The target is a bacterial protein of the DUF600 family. Its binding site combines a stretch of β-strand with neighbouring loops and helices, and is rich in acidic side chains.

Target sequence: MDMLELQEQFIGELLDAITEPWERIEVHYENFAWSDGSSEIYVANRFLGDEKIDVDLSVEALDALAALQEHPPQGQSEAWTWLTFTLYATGKYHFDYQYGVPPLVAREIAANR

The binder is a nanobody, numbered sequentially along its chain.

Starting sequence: QGQLVESGGGLVQPGGSLRLSCADAGSISINYGMGWYRQAPGKERELVARISNDGSIYYADFVKGRFTISRDNAKSTLYLQMNSLKPEDTAMYYCAKRIFITPSFLITYWGQGTRVTVSA

Predicted complex (target, then binder):
Amino acid sequence: MDMLELQEQFIGELLDAITEPWERIEVHYENFAWSDGSSEIYVANRFLGDEKIDVDLSVEALDALAALQEHPPQGQSEAWTWLTFTLYATGKYHFDYQYGVPPLVAREIAANR
Amino acid sequence: QGQLVESGGGLVQPGGSLRLSCADAGSISINYGMGWYRQAPGKERELVARISNDGSIYYADFVKGRFTISRDNAKSTLYLQMNSLKPEDTAMYYCAKRIFITPSFLITYWGQGTRVTVSA
Repeated sequence: MDMLELQEQFIGELLDAITEPWERIEVHYENFAWSDGSSEIYVANRFLGDEKIDVDLSVEALDALAALQEHPPQGQSEAWTWLTFTLYATGKYHFDYQYGVPPLVAREIAANR
Repeated sequence: QGQLVESGGGLVQPGGSLRLSCADAGSISINYGMGWYRQAPGKERELVARISNDGSIYYADFVKGRFTISRDNAKSTLYLQMNSLKPEDTAMYYCAKRIFITPSFLITYWGQGTRVTVSA
């Protein structure tokens, strides 16, 4: 699957899990690799009016995000290490990819050492 | 070290079969999923099959009908039965296990891989 197909797969899996009303969904997802493993951490929320409600991502949604890491944006030689995703009720969405040491995974590893 | 050891790779003719094994010497947790991934030279690593902790099974579209994933919990071993092999299946095959630390924090461990070569 290419990047666009994986993005659409992620969005489909995300929406399958959310039956409640929302105006905006935000996902922060980190995937940081080492020699024989990796760590993933995310924060996902749906917003409606003043409400901010946690969303649990399905294994299928997480698999789509992890697969996106194998398909970097055109012209990038390094894999991204975290992203933010925003989806509006209008159907508009965007992915923002980030590089380097991801902040949440680093904090969790240090805090649980 | 994810404590995963793959075996069963080798050289096989097109149309042949191989059975991959992945021993999980460190597994005592029931809250993880396991899977097989592959990476051909010059290509990105891709999911082949996985079995989730609730027993749900997923196959990538390219392997449907040819490969079967299974798990023997008593032996802490994951298998991939590969039938009707094609030259395009030539790759390093990796076992992985995924542990949920919390619903939003996961750790994945990878094995070192076993090589599968399907000669034309």

All structures and binding outcomes here are computed; none has been measured.

At the start, the binder's CDR3 loop pairs with the target backbone at Ser38, Glu40 and Tyr42. Binder Arg50 forms a salt bridge with target Asp63, and binder Arg98 bridges to target Glu40 and Asp63.

## Mutant 1

Q: With tyrosine in place of Ile107 in CDR3, is the binder a weaker or stronger partner?

A: Much stronger, by prediction. Isoleucine touches only target Trp34, whereas tyrosine also covers Gly37, Ser38 and Ser39 and hydrogen-bonds to Asp36. A broad ring probably fits better over these small residues. Although binder Trp110 stops resting on target Asp36, this mutant becomes the current lead.

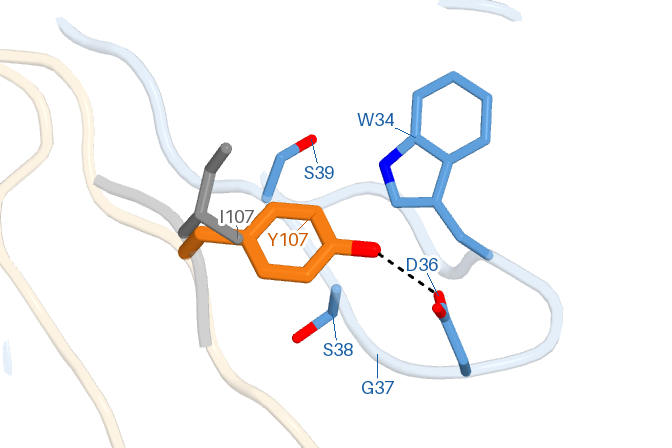
Tyrosine (orange) in place of Ile107 (gray), beside target Trp34 and Asp36 to Ser39 (blue). Here and below, any dashes link polar atoms that lie close in one sampled model; a bond that most other predictions lack is treated as absent in the text.

## Mutant 2

Q: Do asparagine in place of Arg50 in CDR2 and phenylalanine in place of Ser104 in CDR3 damage binding?

A: They do; predicted binding suffers badly, and no reliable pose emerges. Asparagine cannot keep the salt bridge to target Asp63, and phenylalanine may crowd target Tyr42, where serine sits. Either could be responsible.

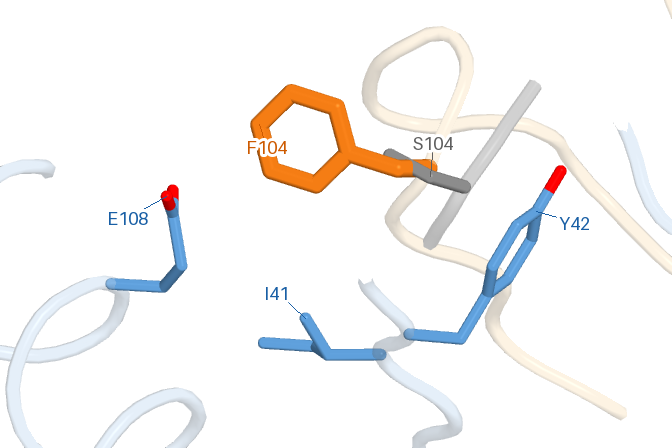
Phenylalanine in place of Ser104, with target Ile41, Tyr42 and Glu108.

## Mutant 3

Q: How would you describe the impact of glutamate in place of Tyr58 in CDR2?

A: Negligible, the model suggests. Tyrosine only grazes target Gln9, Glu60 and Asp63, and glutamate finds no lasting partner, so the position seems peripheral. The current lead keeps Tyr58.

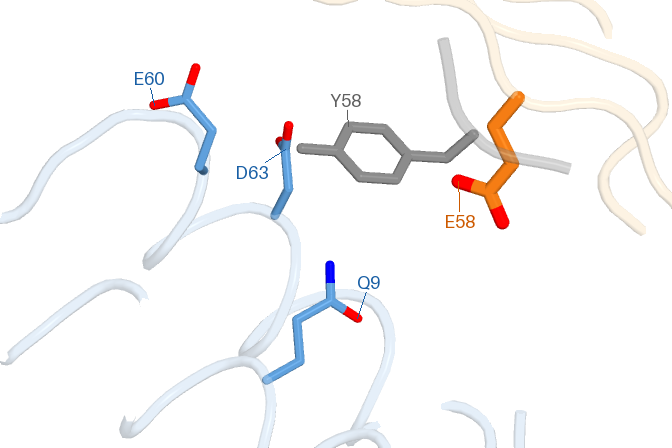
Glutamate in place of Tyr58, with target Gln9, Glu60 and Asp63.

## Mutant 4

Q: What does histidine in place of Arg98 in CDR3 do to binding?

A: It impairs modelled binding. The salt bridges to target Glu40 and Asp63 vanish, and binder Leu106 loses its contact with target Leu62. Histidine, shorter and mostly uncharged, probably cannot span the two acids. New framework hydrogen bonds to target Glu70 and His71 do not compensate.

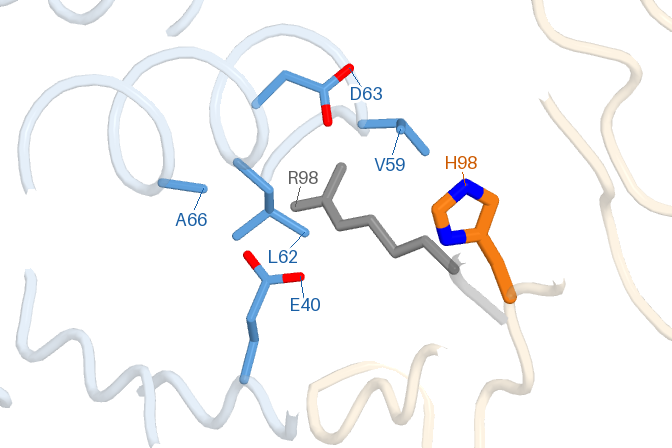
Histidine in place of Arg98, with target Glu40, Leu62 and Asp63.

## Mutant 5

Q: How does lysine in place of Arg98 affect affinity?

A: There is no discernible effect on predicted affinity. Lysine keeps the bridge to target Glu40 but loses target Asp63, which gains a hydrogen bond from binder Tyr32. Retaining positive charge seems sufficient here, though Arg98 stays.

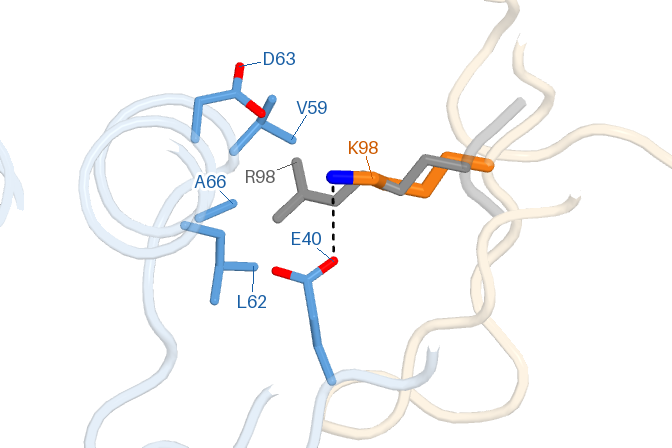
Lysine in place of Arg98, with target Glu40, Leu62 and Asp63.

## Mutant 6

Q: Do lysine in place of Tyr58 and isoleucine in place of Tyr107 favour binding or disfavour it?

A: They strongly disfavour it in the model. Lysine makes no stable contact, and isoleucine retreats to target Trp34, giving up Asp36 through Ser39. Given mutant 1, the missing ring is the likelier cause.

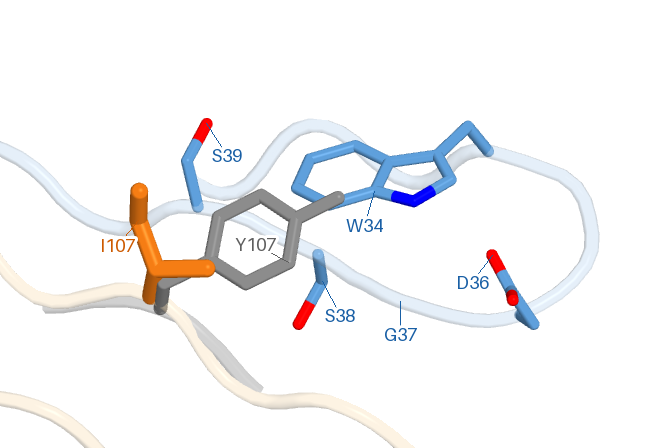
Isoleucine in place of Tyr107, with target Trp34 and Asp36 to Ser39.

## Mutant 7

Q: With threonine in place of Gly33 in CDR1 and phenylalanine in place of Tyr107, is the binder a weaker or stronger partner?

A: Stronger, the computation suggests. Threonine brushes target Val59, where glycine has no lasting contact. Phenylalanine covers the same patch as tyrosine, packing against target Asp36 instead of hydrogen-bonding to it. Binder Arg45 also gains a salt bridge to target Glu70. This comparison cannot separate the mutations, and both enter the current lead.

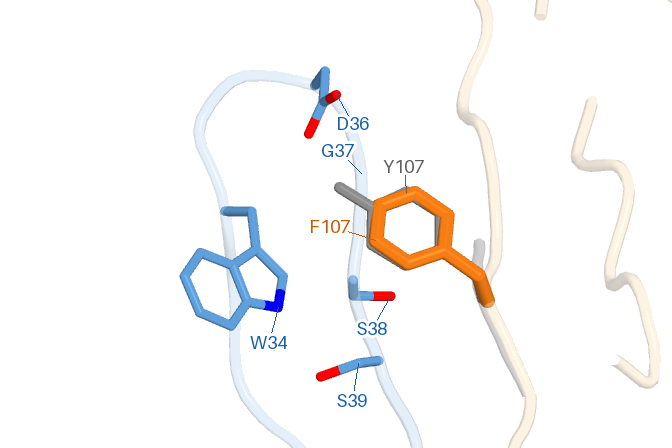
Phenylalanine in place of Tyr107, with target Trp34 and Asp36 to Ser39.

## Mutant 8

Q: Does glutamine in place of Arg98 damage binding?

A: It does; predicted binding suffers severely, leaving no trustworthy pose. In the current lead, arginine bridges target Glu40 and Asp63 and hydrogen-bonds to the backbone of target Leu62. Glutamine is polar but neutral, which again points to a need for charge.

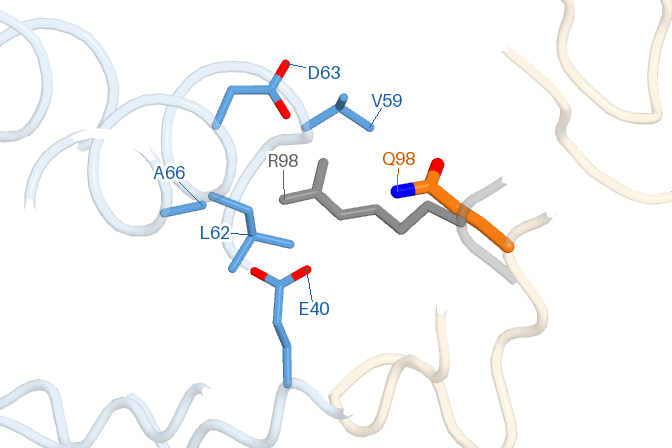
Glutamine in place of Arg98, with target Glu40, Leu62 and Asp63.

## Mutant 9

Q: How would you describe the impact of tyrosine in place of Phe100 in CDR3?

A: Positive, according to the prediction. Both rings merely skim target Val59 and Leu62, so the contacts do not explain the gain. Tyr100 joins the current lead.

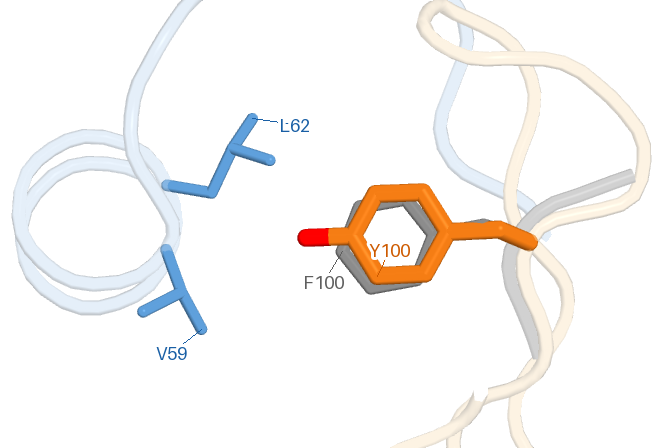
Tyrosine in place of Phe100, with target Val59 and Leu62.

## Mutant 10

Q: What do phenylalanine in place of Tyr100 and alanine in place of Leu106, both in CDR3, do to binding?

A: They leave computed binding about unchanged. Alanine keeps the backbone hydrogen bond to target Glu40 but loses leucine's contact with target Leu62. Phenylalanine now settles against target Val59 and Leu62, perhaps filling in for the leucine. Neither mutation is kept.

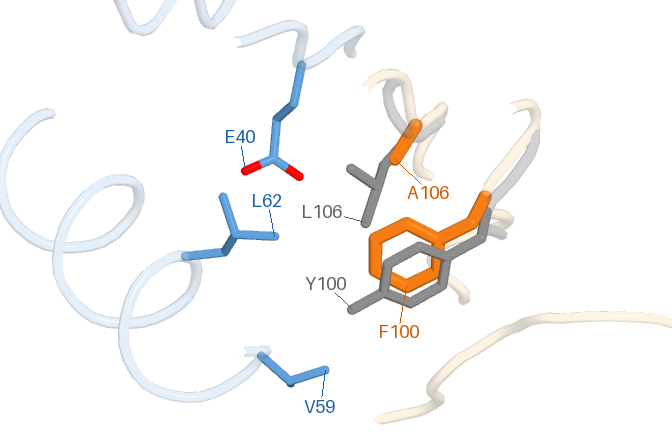
Alanine in place of Leu106 and phenylalanine in place of Tyr100, with target Glu40, Val59 and Leu62.

## Mutant 11

Q: How does tyrosine in place of Phe107 affect affinity?

A: No discernible effect is predicted. The hydrogen bond to target Asp36 returns, but the ring seems to matter more than its hydroxyl. This hints that binder Thr33 contributes to the gain in mutant 7. The current lead keeps Phe107.

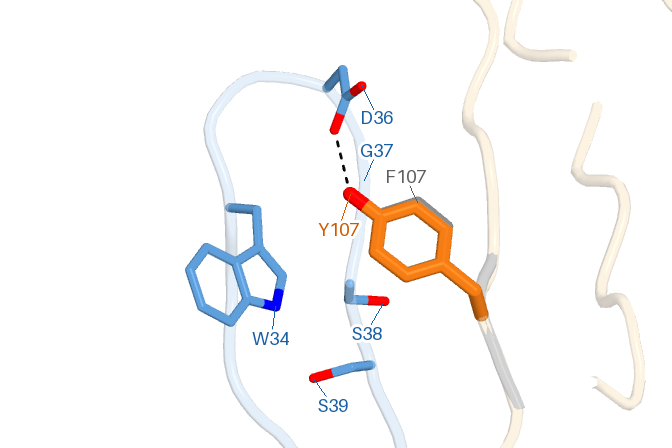
Tyrosine in place of Phe107, with target Trp34 and Asp36 to Ser39.

## Mutant 12

Q: Does threonine in place of Arg50 favour binding or disfavour it?

A: It heavily disfavours modelled binding, and the binder cannot be placed with confidence. Arginine lies against target Val59 and pairs its charge with target Asp63. Short, neutral threonine probably does neither.

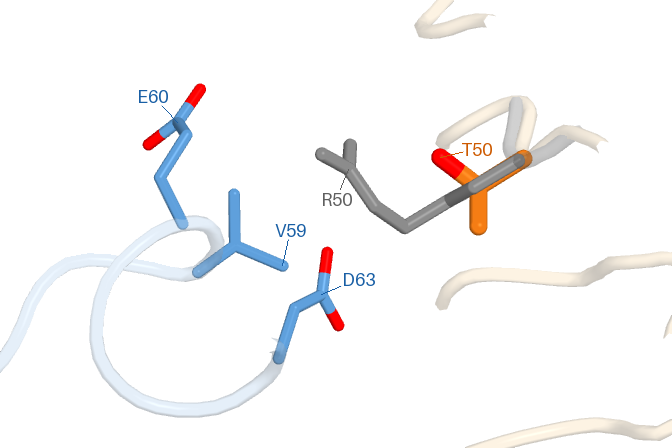
Threonine in place of Arg50, laid onto the current lead's pose, with target Val59, Glu60 and Asp63.

## Mutant 13

Q: With tyrosine in place of Thr33 and lysine in place of Arg98, is the binder a weaker or stronger partner?

A: Weaker, by prediction. Tyrosine presses on target Val59, which threonine only brushes, and hydrogen-bonds to target Asp63. Lysine holds target Glu40 but loses Asp63 and the Leu62 backbone. Since lysine is tolerated in mutant 5, the cost may come from tyrosine's bulk, the combination, or lysine's changed surroundings.

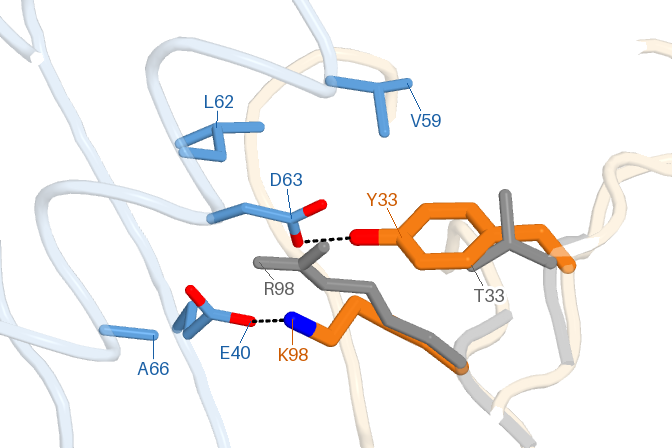
Lysine in place of Arg98 and tyrosine in place of Thr33, with target Glu40, Val59, Leu62 and Asp63.

## Mutant 14

Q: Do threonine in place of Ser104 and alanine in place of Leu106 damage binding?

A: They do; expected binding falls sharply. Both positions keep their backbone hydrogen bonds, but alanine no longer reaches target Leu62. Binder Pro103, Arg45 and Leu47 also lose contacts with target Tyr42, Glu70 and Asp63, respectively. Branched threonine may shift the loop, or leucine may be missed more than in mutant 10; the two effects cannot be separated.

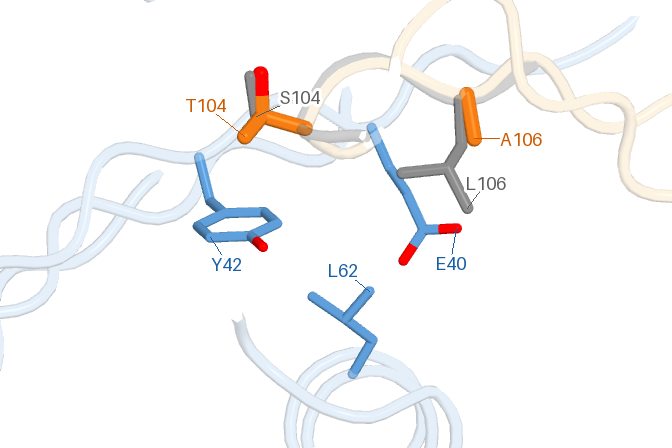
Alanine in place of Leu106 and threonine in place of Ser104, with target Glu40, Tyr42 and Leu62.

## Mutant 15

Q: What do histidine in place of Arg98 and leucine in place of Phe107 do to binding?

A: They greatly impair predicted binding, and no dependable pose remains. Histidine alone loses the bridges to target Glu40 and Asp63 in mutant 4. Leucine, like isoleucine, may also cover too little of the patch beside target Trp34.

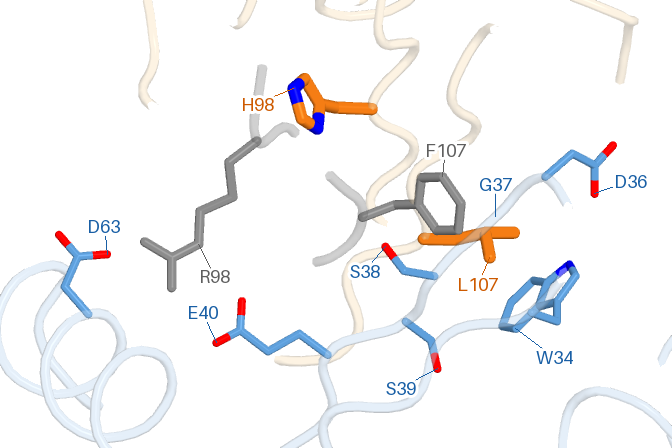
Leucine in place of Phe107 and histidine in place of Arg98, with target Trp34, Asp36 to Glu40, and Asp63.

## Mutant 16

Q: Do tyrosine in place of Arg50 and leucine in place of Phe107 favour binding or disfavour it?

A: They strongly disfavour computed binding, and the pose is uncertain. Tyrosine offers no positive charge to target Asp63, and leucine has no flat ring to lay over target Gly37 to Ser39. Both losses plausibly contribute.

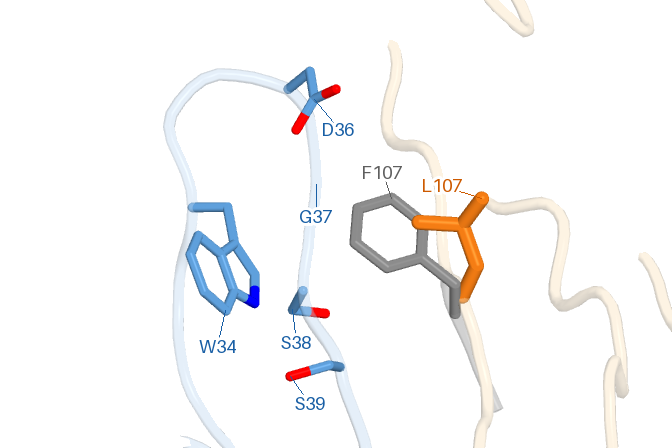
Leucine in place of Phe107, laid onto the current lead's pose, with target Trp34 and Asp36 to Ser39.

## What this target wants

The best design is mutant 9, predicted to bind far better than the start. It carries threonine in place of Gly33, tyrosine in place of Phe100 and phenylalanine in place of Ile107.

Final sequence: QGQLVESGGGLVQPGGSLRLSCADAGSISINYTMGWYRQAPGKERELVARISNDGSIYYADFVKGRFTISRDNAKSTLYLQMNSLKPEDTAMYYCAKRIYITPSFLFTYWGQGTRVTVSA

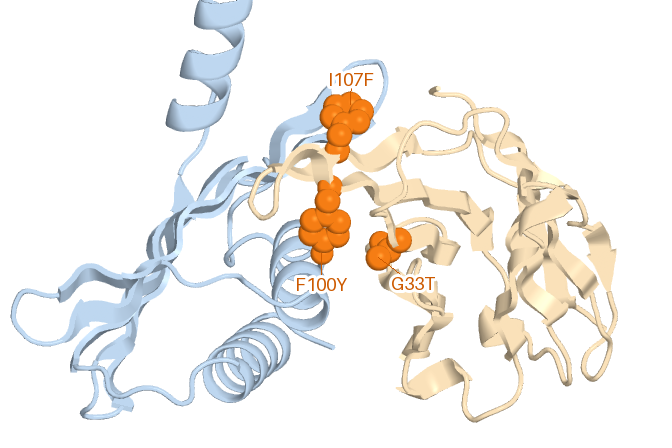
The final complex, with the target pale blue, the binder pale orange and the side chains that differ from the start as orange spheres.

The predictions favour a CDR3 whose backbone, at binder positions 104, 106 and 108, pairs with target Tyr42, Glu40 and Ser38. Binder position 107 wants an aromatic ring, either phenylalanine or tyrosine, over target Trp34 and Asp36 to Ser39. Target Glu40 and Asp63 call for positive charge: arginine at binder positions 50 and 98, with lysine tolerated at 98 in one setting.

Around this core, the predictions favour binder Tyr100 and probably Thr33, while Ser104 and Leu106 are the safest choices at their positions. They argue against neutral residues at 50 or 98, aliphatic side chains at 107 and, less certainly, larger side chains at 104.